Engineer: A tryptophan sits among leucines on the helical face of our target, S-adenosylhomocysteine hydrolase from the TACK group.

The target sequence is: MSSSKVKDPSLAKEGRLKVEWAEAHMPVVMKLRSMYREKKPLEGLRISAALHVTKETAVLVRTLRDWGASVFLAPSNPLSTQDDVAAALAEEEGITVVAWRGMNEQEYFGAIAEAARARPDIVIDDGADLHVTIHQSMPEVGGILIESTCRHDKLAS

The starting minibinder is: MTEKELQKLLEELQEEYKEKAKNSDVDPEEILAFDKGNYKTLAPIPRTKDKDDDEDEIEKEAIEFLAMAIIPLIEERLKKREKKKKKQ

Here is the predicted structure of the unmutated complex.
């Protein structure tokens, strides 16, 4: 079982207020959340996500969790992490977060490695570091886990 | 917004995405979600910062990601559940 790692867990209350503010300003996402929440369409799935750890990402992550997924969140950019948001998410069932603002390179790739070791069914990857790390960390003898290099950024816009 | 209006929006976004993918060398299914053995990789969201503070643009990106990458997966899983119930 993975444990969250954040800079300052005491910031969780401040983070919850920021996330709730973001939820109030993302009403269409909140409607989508409610449409599927009772069906638990992602029940049993593990998601590892390398994304900017911001209040808006938290709304997305909480939506995926409400749909039944277990979500591991790592930063895609260590300079963008909102530490209070990370602290708030770390308190929630079904969400693991390893992120703090100003991670050095070793800490950053350590968080990515933990996200890979969570053995996700779904990877959400901003920048391919998580995808590459899974490939390098979980090679399969006999090809059970087969992975191709991220080929293109043509749909990033 | 009603659920019906929201479903229409989701369908429109999915069709817009498929049209963009037709003008690319990349298979649309490789873009949305990929089965690479034991996991699927979803296309990244293009927004990299929240510095701009335009909440409407930020929510639009989240809606687009959900509509293009997650909702199709959800609908497929729910259809499979319904088929299993009918076989009982």
């Amino acid at each position: 079982m993975s444990s969250s790692k954040v800079k300052d867990p005491s910031l969780a209350k401040e983070g919850r207020l920021k996330v709730e503010w973001a939820e109030a300003h993302m009403p269409v996402v909140m409607k989508l959340r409610s449409m599927y929440r009772e069906k638990k369409p992602l029940e049993g799935l593990r998601i590892s996500a390398a994304l900017h750890v911001t209040k808006e990402t938290a709304v997305l992550v909480r939506t995926l969790r409400d749909w039944g997924a277990s979500v591991f969140l790592a930063p895609s950019n260590p300079l963008s992490t909102q530490d209070d948001v990370a602290a708030a998410l770390a308190e929630e069932e079904g969400i693991t977060v390893v992120a703090w603002r100003g991670m050095n390179e070793q800490e950053y790739f350590g968080a990515i490695a933990e996200a890979a070791r969570a053995r996700p069914d779904i990877v959400i990857d901003d920048g391919a570091d998580l995808h590459v790390t899974i490939h390098q960390s979980m090679p399969e003898v006999g090809g059970i886990l087969i992975e191709s290099t991220c080929r293109h950024d043509k749909l990033a816009s | 917004m009603t659920e019906k209006e929201l479903q229409k929006l989701l369908e429109e976004l999915q069709e817009e995405y498929k049209e963009k993918a037709k003008n690319s060398d990349v298979d649309p299914e490789e873009i949305l979600a990929f089965d690479k053995g034991n996991y699927k990789t979803l296309a990244p969201i293009p927004r990299t910062k929240d510095k701009d503070d335009d909440e409407d643009e930020i929510e639009k990106e989240a809606i687009e990601f959900l509509a293009m990458a997650i909702i199709p997966l959800i609908e497929e899983r729910l259809k499979k559940r319904e088929k299993k119930k009918k076989k009982q």

Analyst: That is target W67, which meets L66, I70, I71 and I74 on the binder's second helix. Every structure and every change in binding here is a prediction, not a measurement.

Engineer: The first trial mutates the binder with R47F and L66V. What happens?

Analyst: Predicted binding is about unchanged, so the starting design stays. Loop position 47 loses faint contact with target H52 and D126. The shorter V66 keeps target L60 and trades V29, L32 and W67 for I124, perhaps an even hydrophobic exchange.

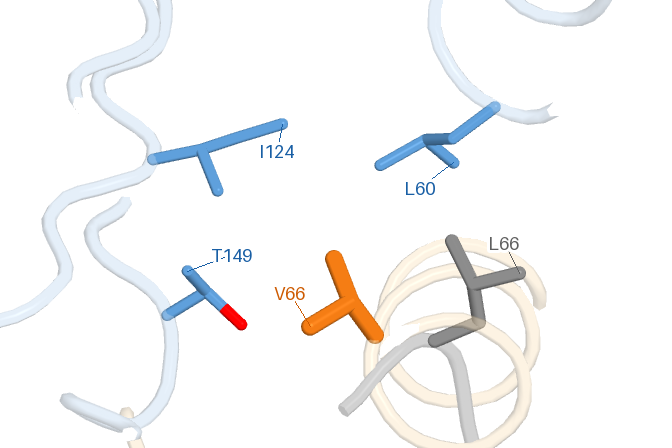
L66V near target L60, I124 and T149, with the old binder overlaid on the new pose, the old side chain gray, the new orange and target residues blue. Each close-up shows one of several predicted models, with close polar atoms joined by dashes; the discussion ignores those that don't recur across predictions.

Engineer: What about K36S with E75M?

Analyst: The model sees no real change in binding. Binder position 36 only grazes the target either way. M75 cannot keep the glutamate's hydrogen bond to target Y36, which suggests that bond is dispensable.

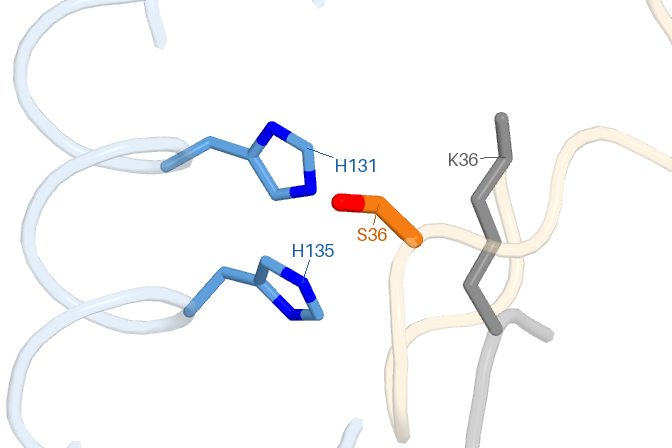
K36S near target H131 and H135.

Engineer: And V26L, E59A and L78S?

Analyst: They are predicted to impair binding. Alanine loses E59's hydrogen bonds to the backbone of target V28 and V29, while serine gives up L78's contacts with target Y36, K39 and P41. Either loss could matter; position 26 had only brushed target K154.

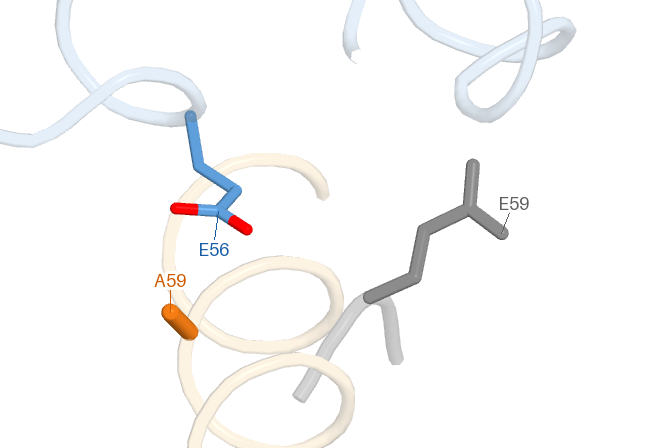
E59A near target E56.

Engineer: How do Q7L, L13I and V26I fare?

Analyst: This design is more likely to bind, by the model, and becomes the best design so far. On the first helix, L7 rests against target M35, which glutamine only skimmed. Leucine plausibly suits that nonpolar side chain, and neither new isoleucine makes steady contact. But the pose also shifts, bringing binder I45 to target D126 and binder P46 to target L60, so no single mutation earns the credit.

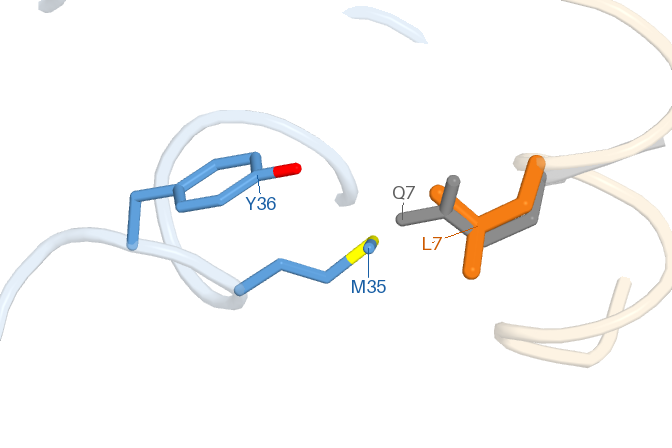
Q7L beside target M35 and Y36.

Engineer: Building on that, what do L32F, F34L and I74T do?

Analyst: They leave predicted binding level and are not kept. Binder F32 stays off the target, while L34 reaches target I144. The smaller, more polar T74 loses target Y36 but holds P41, L42 and W67.

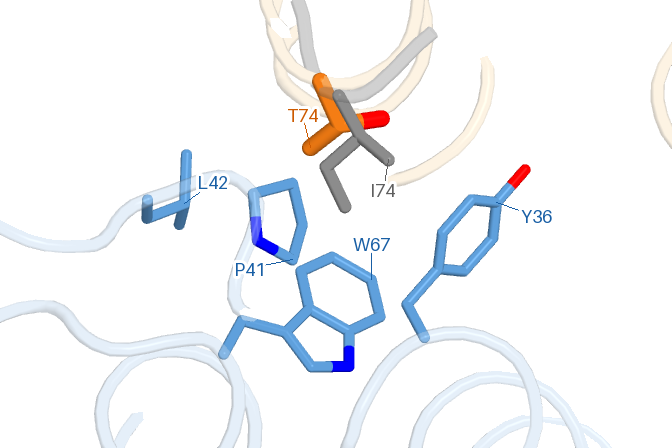
I74T among target Y36, P41, L42 and W67.

Engineer: What of I58R with L78V?

Analyst: The pair is predicted to impair binding, and the pose changes. R58 loses the isoleucine's contact with target E56 despite their opposite charges. V78 keeps only target K39, perhaps being too short to reach Y36 and P41.

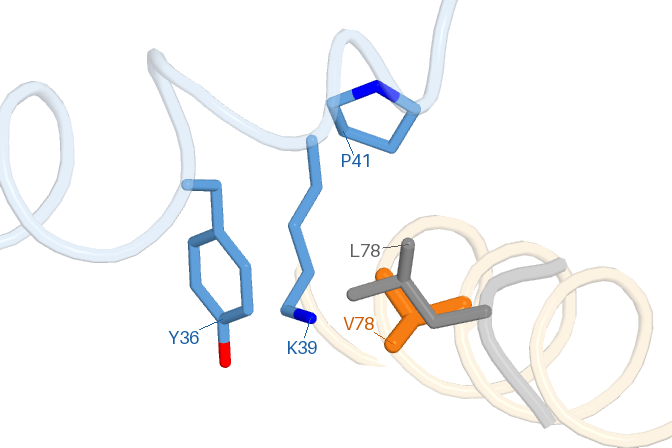
L78V beside target Y36, K39 and P41.

Engineer: And E3D with E59L?

Analyst: By the model, binding is less likely. Binder D3 swaps contact with target M35 for a salt bridge to K31. L59 still touches target M26 but has no carboxylate to accept backbone hydrogen bonds, a possible cost.

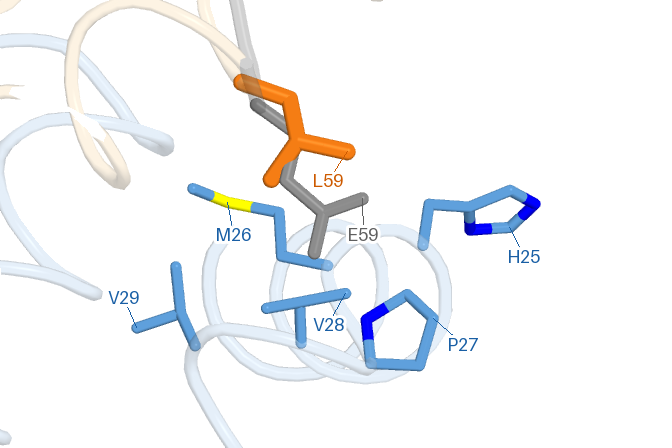
E59L near target M26, V28 and V29.

Engineer: How about F65Y and L78F?

Analyst: They are predicted to impair binding severely. Y65 loses the phenylalanine's hold on target L60 and I124, possibly because a hydroxyl fits that greasy surface poorly. The bulkier F78 keeps target K39 and P41 but loses Y36.

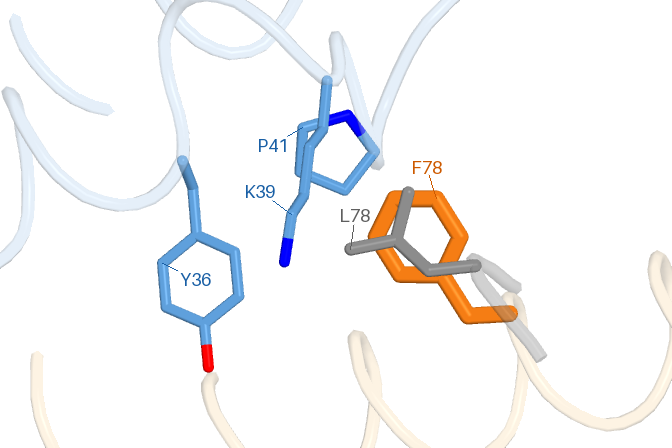
L78F beside target Y36, K39 and P41.

Engineer: What comes of F34I with E59R?

Analyst: Predicted binding holds steady. R59 leaves the backbone of target V28 and V29 for a salt bridge with target E56, though near the positive K55. That bridge, and binder I34 meeting target I144, may offset the loss.

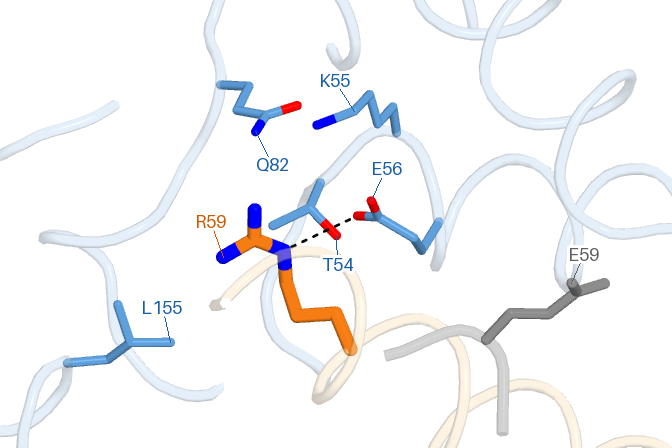
E59R near target T54, K55 and E56.

Engineer: Suppose E59R comes with I45A and L66K?

Analyst: The design is about as likely to bind, by the model, in a different pose. A45 loses target D126, and R59 again pairs with target E56. K66 leaves target W67, lays its chain along L51, L60 and I124, and forms a salt bridge with D126, which may compensate.

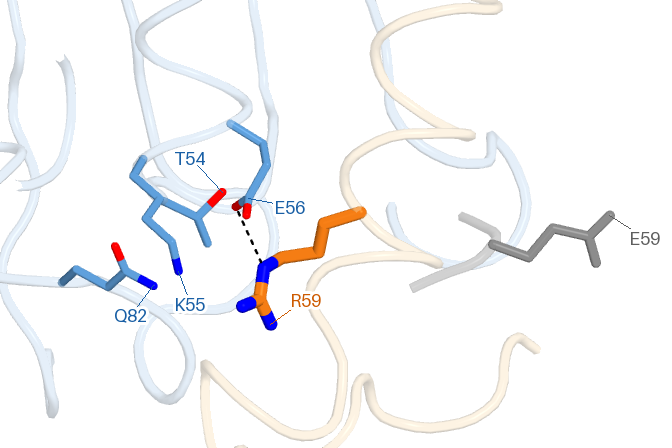
E59R near target T54, K55, E56 and Q82.

Engineer: And F34I with N38K?

Analyst: No appreciable change in binding is predicted. Binder I34 finds no steady partner this time, and K38 merely grazes target L145. Neither position held the target beforehand.

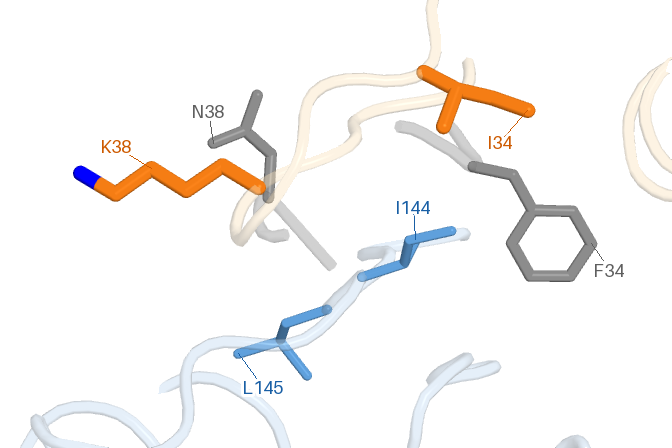
F34I and N38K near target I144 and L145.

Engineer: What does L66K do alongside R77M?

Analyst: Together they are predicted to impair binding. In a changed pose, K66 again bridges to target D126. M77 keeps target L45 but loses the arginine's hydrogen bonds to the backbone of P41 and E43. Since L66K was tolerated earlier, suspicion falls on R77M, though it is not isolated.

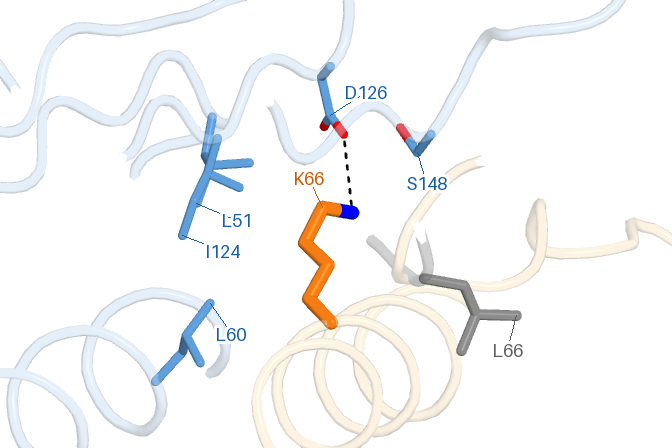
L66K among target L51, L60, I124 and D126.

Engineer: How do L10W and I71L turn out?

Analyst: The model makes this design less likely to bind. W10 still meets target L32, while L71 loosens contact with target Y36, and binder L66 slips off target L32. Both mutations stay hydrophobic, so the trouble may be shape.

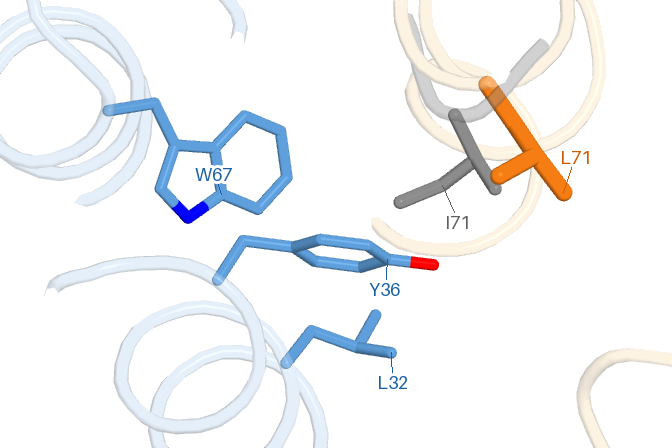
I71L near target L32, Y36 and W67.

Engineer: And E59F with R81Y?

Analyst: Binding is predicted to suffer. F59 moves to target H52, T54 and E56, giving up its backbone hydrogen bonds. Y81 only brushes target P41, where arginine bonded to the backbone of K39 and K40. The rings seem poor substitutes for those polar groups.

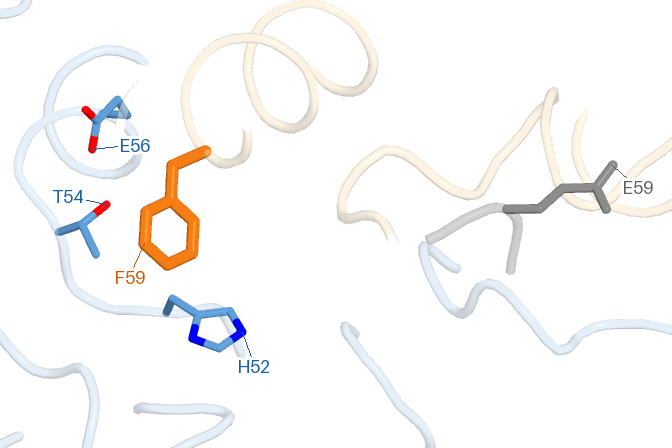
E59F near target H52, T54 and E56.

Engineer: What about K36Y and D56E?

Analyst: They are predicted to improve binding greatly, making this the best design so far. Binder Y36 lies against target I122, where lysine had no steady contact; a flat ring plausibly covers that hydrophobic side chain well. Binder position 56 has no steady contact before or after. The pose shifts too, so binder F34, P46 and T48 reach target S148, I124 and T54 respectively. The gain belongs to the pair.

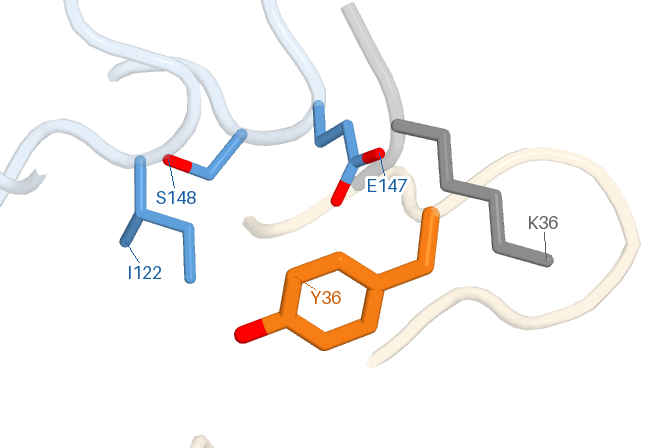
K36Y near target I122, E147 and S148.

Engineer: From there, what do T41V, E59R and I74V give?

Analyst: A design far less likely to bind, by the model, in another pose. V41 skims target L145 and E147, V74 keeps the isoleucine's partners, and R59 again trades backbone bonds for target E56. That trade was tolerated earlier, so these contacts do not explain the size of the drop.

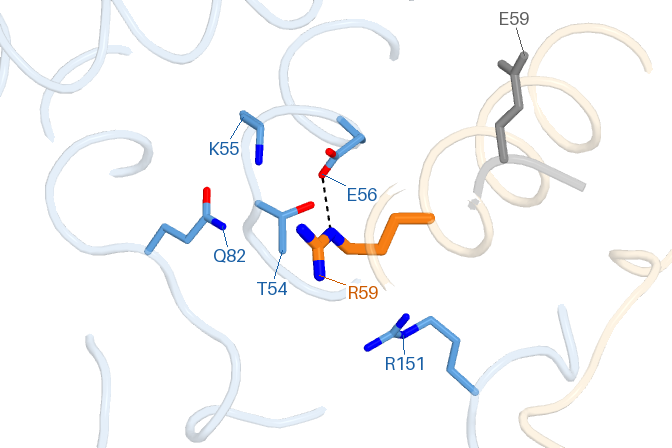
E59R near target T54, K55, E56 and R151.

Engineer: And L6R, K20R and I74V?

Analyst: They are predicted to impair binding sharply, also with a different pose. R6 loses the leucine's contacts with target K31, L32 and M35, plausibly because a charge suits that largely nonpolar patch badly. Position 20 stays off the target. V74 keeps its partners, but appears in both of these steep drops and cannot be cleared.

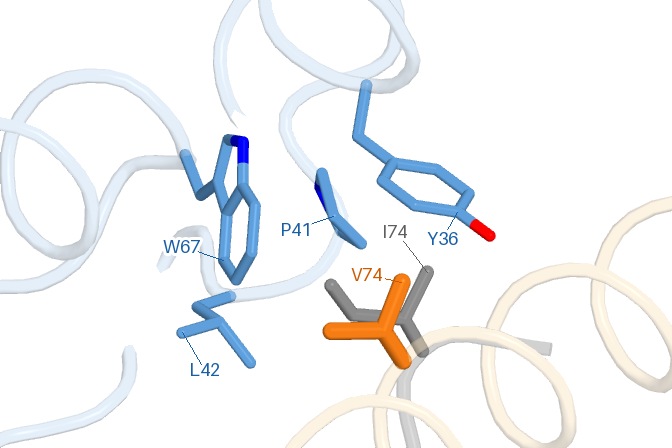
I74V among target Y36, P41, L42 and W67.

Engineer: Which design is best overall?

Analyst: The one carrying Q7L, L13I, V26I, K36Y and D56E. By the model, it is far more likely to bind than the start, with a confidently predicted interface.

Its sequence is: MTEKELLKLLEEIQEEYKEKAKNSDIDPEEILAFDYGNYKTLAPIPRTKDKDDDEEEIEKEAIEFLAMAIIPLIEERLKKREKKKKKQ

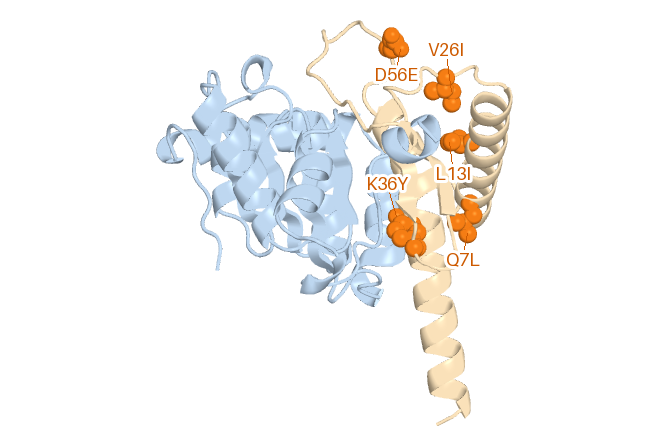
The final complex, with the target pale blue, the binder pale orange and side chains that differ from the start as orange spheres.

Engineer: So what does this target want from a binder?

Analyst: The predictions favor a hydrophobic helical face: binder F65 against target L60 and I124, binder L66, I70, I71 and I74 around target W67, and binder L78 against target Y36 and P41. Leucines at binder positions 6 and 7 cover target M35, and tyrosine at 36 covers target I122. Around these, they favor side chains that hydrogen-bond to the target backbone: binder E59, R77 and R81.

Because the mutations came in groups, the warnings are inferences. The predictions disfavor a charge at binder position 6, a hydroxyl at 65, nonpolar residues at 59, and replacing L78 or either anchoring arginine. Position 66 looks more forgiving, while changes at 74 and arginine at 59 are tolerated only in some combinations.